A site made of leucines, a proline and aromatic rings, with arginines along one edge, poses an awkward chemical problem: a binder has to cover a long, greasy surface while remaining folded and dealing with the charge at its border. The target here was a bacterial HTH hxlR-type domain-containing protein, and the binder an 81-residue miniprotein of three helices. All structures and outcomes below were computed, and none was tested at the bench.

Target sequence: MASFDLLGRRWTLRIVCELSKEPLGFSELRRRASNMSKSVLSLRLHELVEAKVVHRDEASSAYSLTPLGKSLYLALEPLFTWSNEWAAALGADPDDSHHSEPA

Starting binder: MSKKEREIELIYEGLEEMAEFYLKMYLAGNKESINKFHNLVKEFAKNGKSIEAFEKFMERFMEEVELPFLEKELKKELKKN

Co-folded model of the target and the binder:
């Protein structure tokens, strides 16, 4: 039981990011999360629901962010934006790369 | 392990640590710590241009947000006893 490190897994943040856009069912969420294994996604969703970060609608089985989950996303959103911009700049190789094989 | 992979891993680890700690602050109802965190993130978003800046931001988060929050929570627990 790892309640104190609930979001210590890379996939957990990915789930929060996808659900920030709209509520999603299990299959669509899995597709958007690079088709992670069903057992891993199921476990992470269970942990997020128990932590009250995610809510599962019983009738539709769709997942959505709770107010806590939305607050978490908004707090981290500038960092997500920064990391994407930094990753894009790194992919462009600011050290003036000429080929896919720099020294 | 490539430099890119190492830097990406460092960023993910930092984000996950901050997310976990944010949940602790939120559940404790500690608005002061949450506001400090928001201000640090805002400052970093303006000025951060490198992995080194991100590392320094993480150090400031630990010193200015995490440790003061933990100290305050410890004092609360001692008062309850």
């Amino acid at each position: 039981m790892a309640s104190f490190d609930l979001l210590g897994r890379r996939w957990t943040l990915r789930i929060v990011c996808e659900l920030s856009k709209e509520p999603l069912g299990f299959s669509e969420l899995r597709r958007r999360a690079s088709n992670m294994s069903k057992s891993v996604l199921s476990l992470r969703l269970h942990e997020l629901v128990e932590a009250k970060v995610v809510h599962r609608d019983e009738a539709s089985s769709a997942y959505s962010l709770t107010p806590l989950g939305k607050s978490l996303y908004l707090a981290l959103e500038p960092l997500f934006t920064w990391s994407n911009e930094w990753a894009a700049a790194l992919g462009a190789d600011p050290d003036d790369s000429h080929h896919s094989e720099p020294a | 392990m490539s430099k890119k992979e190492r830097e990406i891993e460092l960023i993910y680890e930092g984000l996950e640590e901050m997310a976990e700690f944010y949940l602790k602050m939120y559940l404790a109802g500690n608005k002061e710590s949450i506001n400090k965190f928001h201000n640090l993130v805002k400052e970093f978003a303006k000025n951060g241009k490198s992995i080194e800046a991100f590392e320094k931001f993480m150090e400031r988060f630990m010193e200015e947000v995490e440790l003061p929050f933990l100290e305050k929570e410890l004092k609360k627990e001692l008062k309850k006893n």

In the starting model, the binder's first helix ran from the target's W86 and L90 to its L68 and V53, while the other helices gathered around target P78, L79 and W82. Each step mutated the incumbent, the best design so far, and was judged against it.

The first step combined E7->Y and F44->V, and was predicted to weaken binding severely. Binder E7 had rested against target W86, and F44, in the second helix, against L79 and W82. The variant could not be placed reliably. Shrinking that ring plausibly left a cavity, though the tyrosine may have contributed.

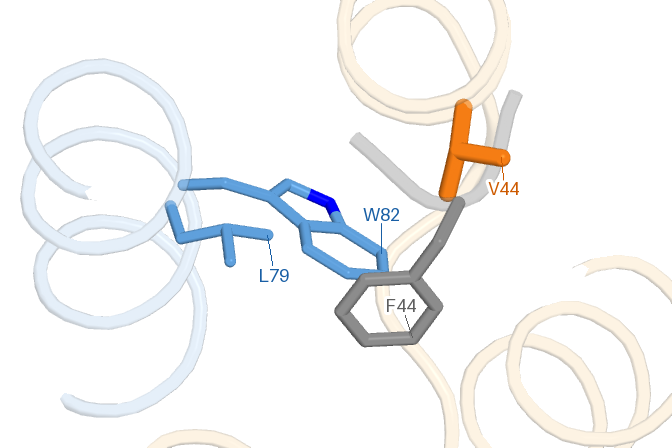
F44->V beside target L79 and W82, with the old side chain gray, the new one orange and target residues blue. Throughout, dashed lines are the polar contacts of just the one model drawn; the description keeps to bonds found in a majority of the models.

K4->R was predicted to strengthen binding and became the incumbent. Both side chains, near the start of the first helix, lay against target L90, and binder E16 lost contact with target R9. Arginine's broad, flat end may cover this edge better, but the contacts showed no clear cause.

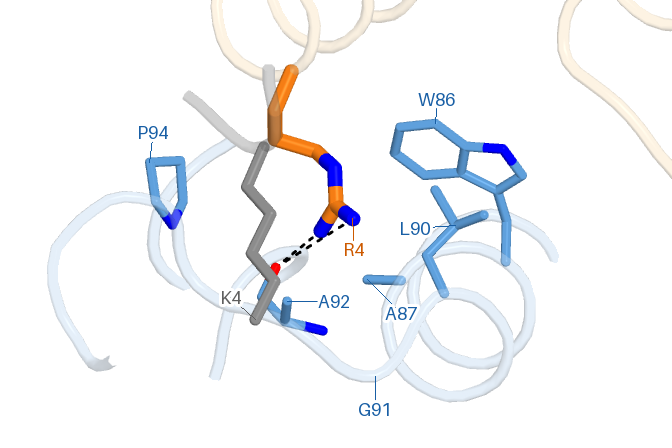
K4->R near target W86, A87, L90, G91 and P94.

With E9->D and A19->Q, predicted binding weakened sharply. The shorter acid gave up its salt bridge to target R10. Binder A19 had only grazed target L13, L72 and L76; glutamine pressed against L72, and binder L15 lost target F80. A larger, polar group probably fitted poorly among those leucines, although the mutations were not separated.

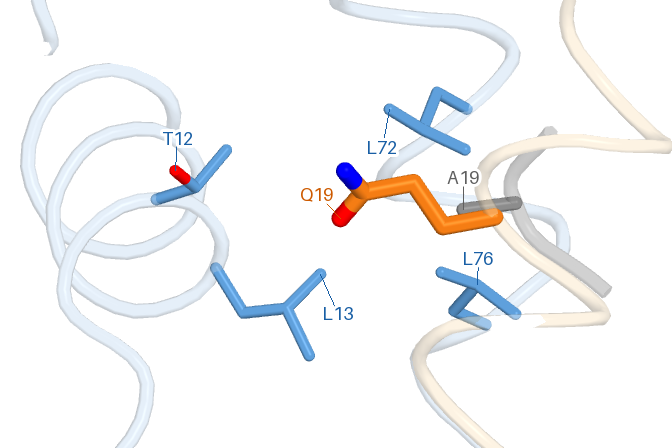
A19->Q among target T12, L13, L72 and L76.

E16->D with L23->I left predicted binding essentially unchanged, so the incumbent stayed. Binder residue 16 traded target L13 for R9, while isoleucine kept leucine's partners, V53, L68 and L72. Binder Y22 gained target L68, and the E9 salt bridge disappeared without net cost.

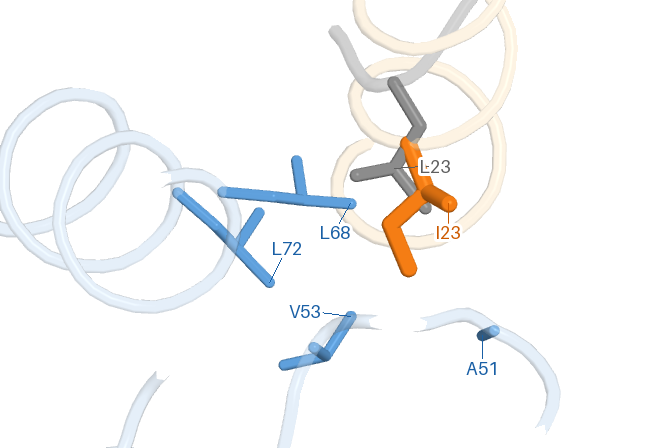
L23->I with target A51, V53, L68 and L72.

Pairing E5->P with V41->H was predicted to weaken binding greatly. Binder E5 had formed a salt bridge with target R9, and V41 had sat against P78 and L79; afterwards no dependable complex emerged. Proline disrupts helical hydrogen bonding and histidine is bulky and polar for that patch, so either could have been responsible.

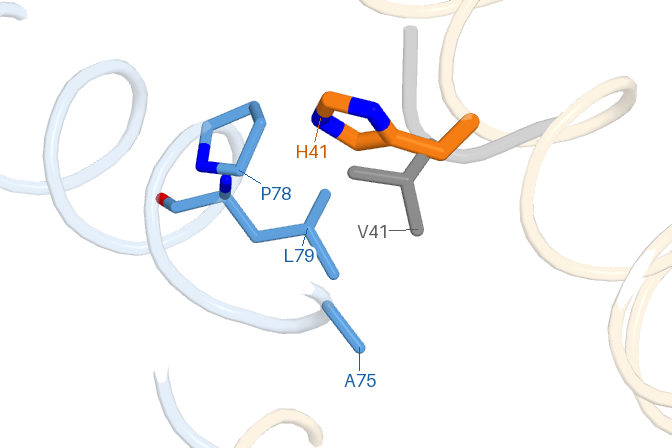
V41->H beside target A75, P78 and L79.

S2->A was predicted to weaken binding. Neither residue made lasting contact with the target, yet the binder moved, losing the E9 salt bridge and A45's contact with target P78. Serine may have capped the first helix, an indirect effect that the contacts cannot establish.

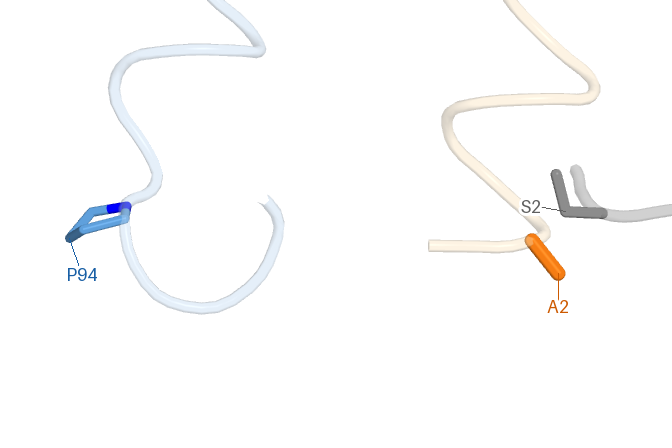
S2->A with target P94.

Predicted binding also weakened with A45->L, in the second helix. Leucine kept alanine's contact with target P78 and reached W82, but binder V41 lost P78. The extra bulk apparently displaced a neighbour, offsetting whatever it added.

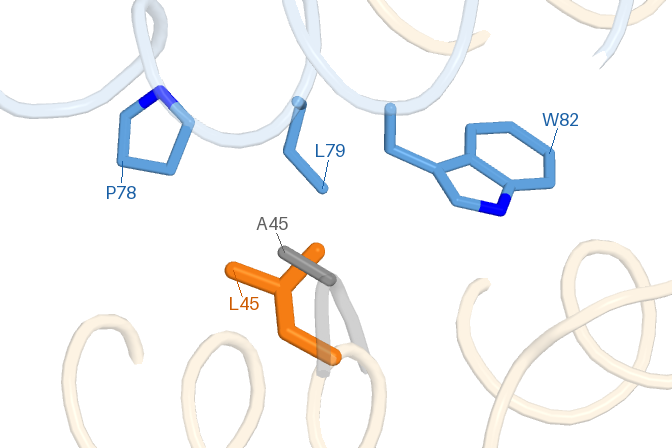
A45->L beside target P78, L79 and W82.

For F54->S, the prediction was a drastic weakening of binding. This third-helix phenylalanine had leaned on target W82, and without it the binder had no credible placement. As the sole change, it implicated the large hydrophobic ring, which may both cover the tryptophan and brace the binder's fold.

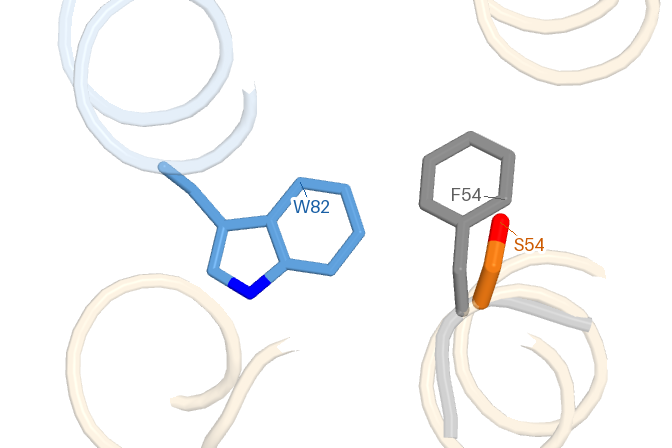
F54->S near target W82, with the variant overlaid on the earlier design's pose.

E7->D and M62->K together were predicted to strengthen binding, and both were carried forward. Aspartate remained against target W86, as glutamate had been, while residue 62, in the third helix, had no persistent target contact either way. The contacts explained neither the gain nor which mutation supplied it.

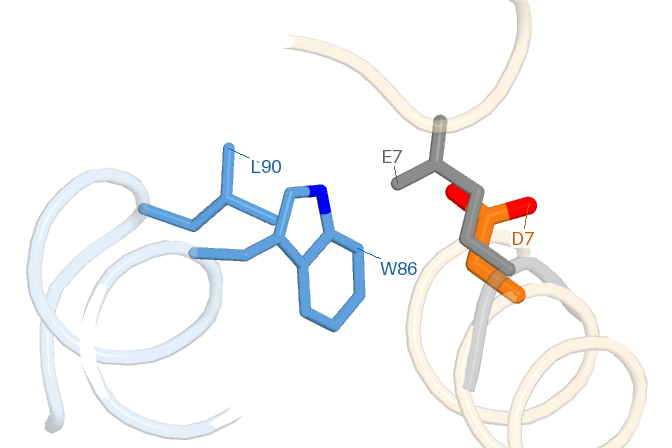
E7->D beside target W86 and L90.

The combination of E9->F and Y22->F was predicted to weaken binding. Binder F9 no longer engaged the target, forfeiting the salt bridge to R10. F22 still covered target S71, L72 and A75, but lacked the hydroxyl that had hydrogen-bonded to S71. Either loss, or an exposed greasy ring at position 9, might have mattered.

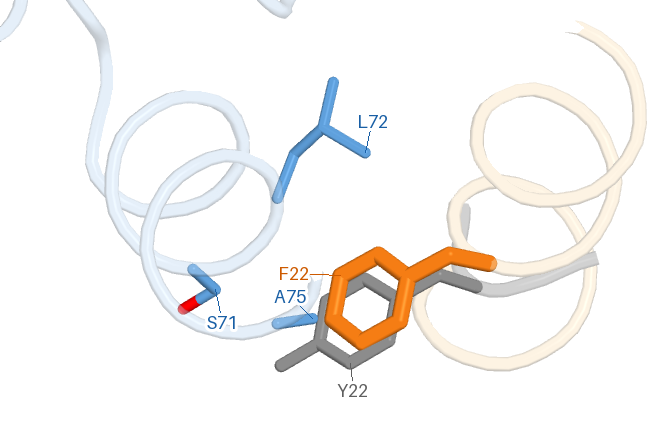
Y22->F against target S71, L72 and A75.

Y12->N with L27->Q made little difference to predicted binding and was not kept. Asparagine relinquished the tyrosine's contacts with target R10 and L13, while residue 27, previously just brushing L68, met target F4. The binder repositioned, its L15 losing target L13 and its L23 losing L72, which suggested some play along the first helix.

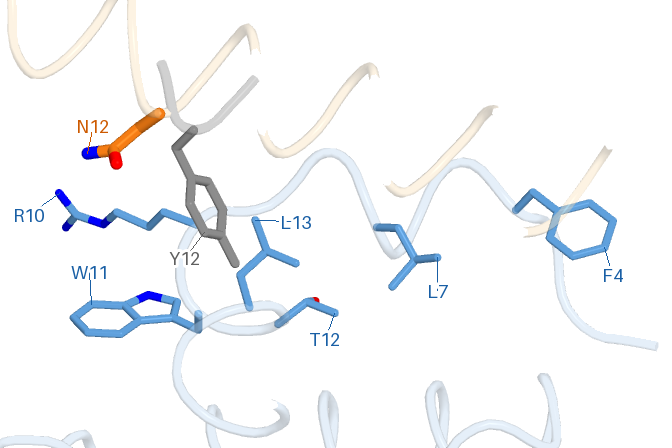
Y12->N near target F4, L7, R10, W11, T12 and L13.

L27->I and F54->D were predicted to weaken binding profoundly, leaving no trustworthy arrangement of the chains. Binder L27 had only skimmed target L68, whereas F54 had covered W82. Given the serine result, replacing that ring with a small, charged group was the likelier cause.

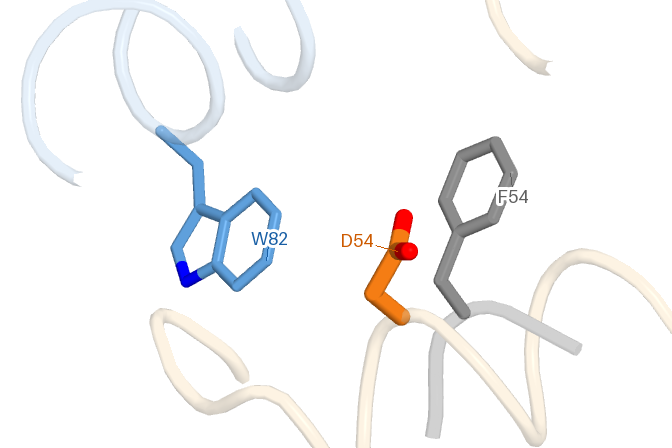
F54->D beside target W82.

Predicted binding held roughly level with E16->L and L27->F, and the incumbent stood. Binder L16 added target R9 to its L13 contact, and F27 settled against K52 and L68. Meanwhile binder Y22 lost its hydrogen bond to S71, Y26 lost S71 and L23 lost L72. The added hydrophobic surface seemed to come at the expense of existing contacts.

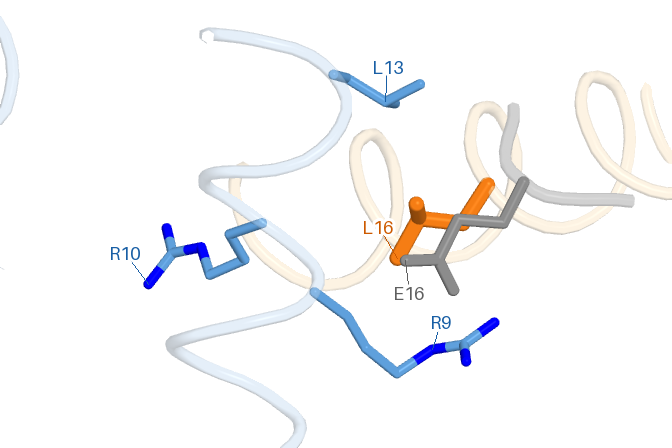
E16->L with target R9, R10 and L13.

E66->A had no appreciable effect on predicted binding and was set aside. This third-helix position made no sustained target contact as glutamate or alanine, so there was presumably little at stake.

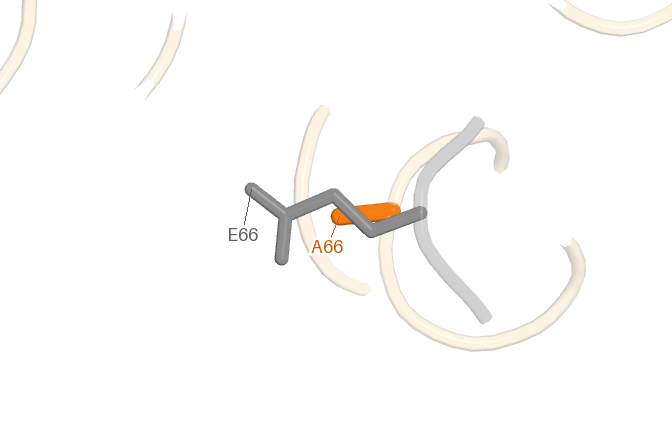
E66->A, with no target residue close enough to be drawn.

R4->Y with E9->P was predicted to weaken binding. In the incumbent, binder R4 had lightly touched target W86, A87, L90, G91 and P94; tyrosine lay against L90. Proline removed the salt bridge to R10 and may have distorted the first helix, but its share could not be isolated.

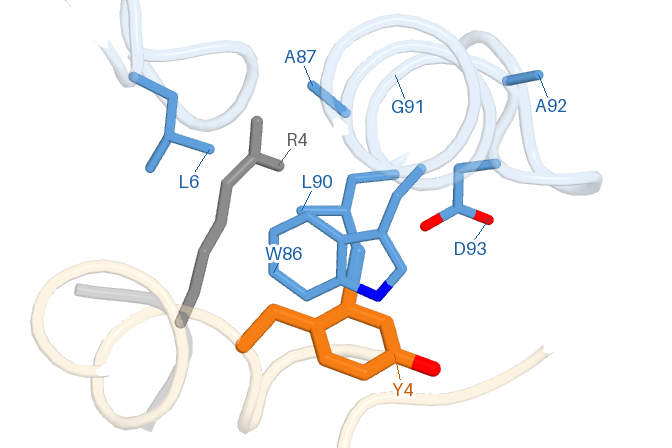
R4->Y near target L6, W86, A87, L90 and G91.

E9->Q with L23->I was predicted to strengthen binding, giving a new incumbent. Glutamine exchanged the R10 salt bridge for a glancing contact with target R9, and isoleucine retained V53, L68 and L72. Binder I8 gained target L6, and Y22 gained L68, as it had when L23->I accompanied E16->D. Better seating of the first helix may explain the gain, though neither mutation was tried alone. The salt bridge was evidently dispensable in this setting.

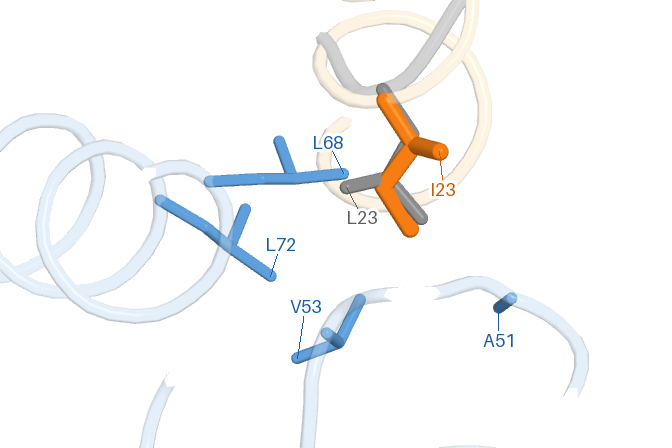
L23->I beside target A51, V53, L68 and L72.

That design was the best overall. Carrying K4->R, E7->D, E9->Q, L23->I and M62->K, it had a confidently modelled interface and was predicted to bind far more strongly than the starting binder.

Final binder: MSKRERDIQLIYEGLEEMAEFYIKMYLAGNKESINKFHNLVKEFAKNGKSIEAFEKFMERFKEEVELPFLEKELKKELKKN

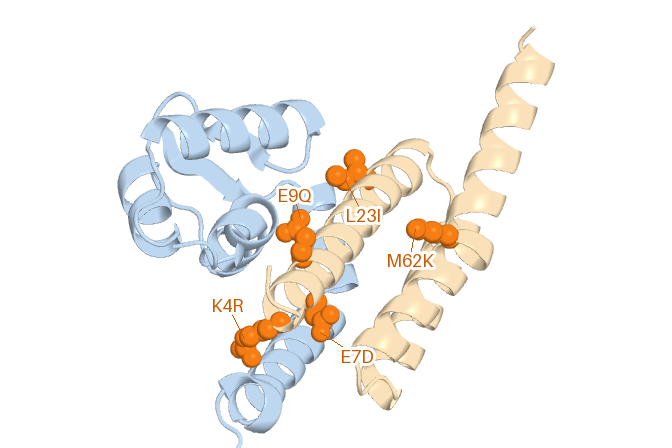
The final complex, with the target pale blue, the binder pale orange and side chains that differ from the start as orange spheres.

For this target, the predictions favored a continuous, closely fitted hydrophobic face. Binder I11, F44 and F54 surrounded target W82, with G48 hydrogen-bonding to it through the backbone, while L15, M18, V41, F44 and F57 covered L79. The evidence for a large hydrophobic side chain was clearest at binder position 54; positions 41 and 44 were only changed in pairs. Binder Y22, I23, Y26 and F37 extended the cover across target V53, L68, L72 and A75. Alanine was preferred to leucine at binder position 45, and probably suits 19 too.

Toward the edges, the predictions favored arginine at binder position 4 and serine at 2, and accepted aspartate at 7 and neutral glutamine at 9, with latitude at 12, 16 and 27. They argued against small polar groups facing target W82, extra bulk beside P78 and, more tentatively, proline in the binder's first helix.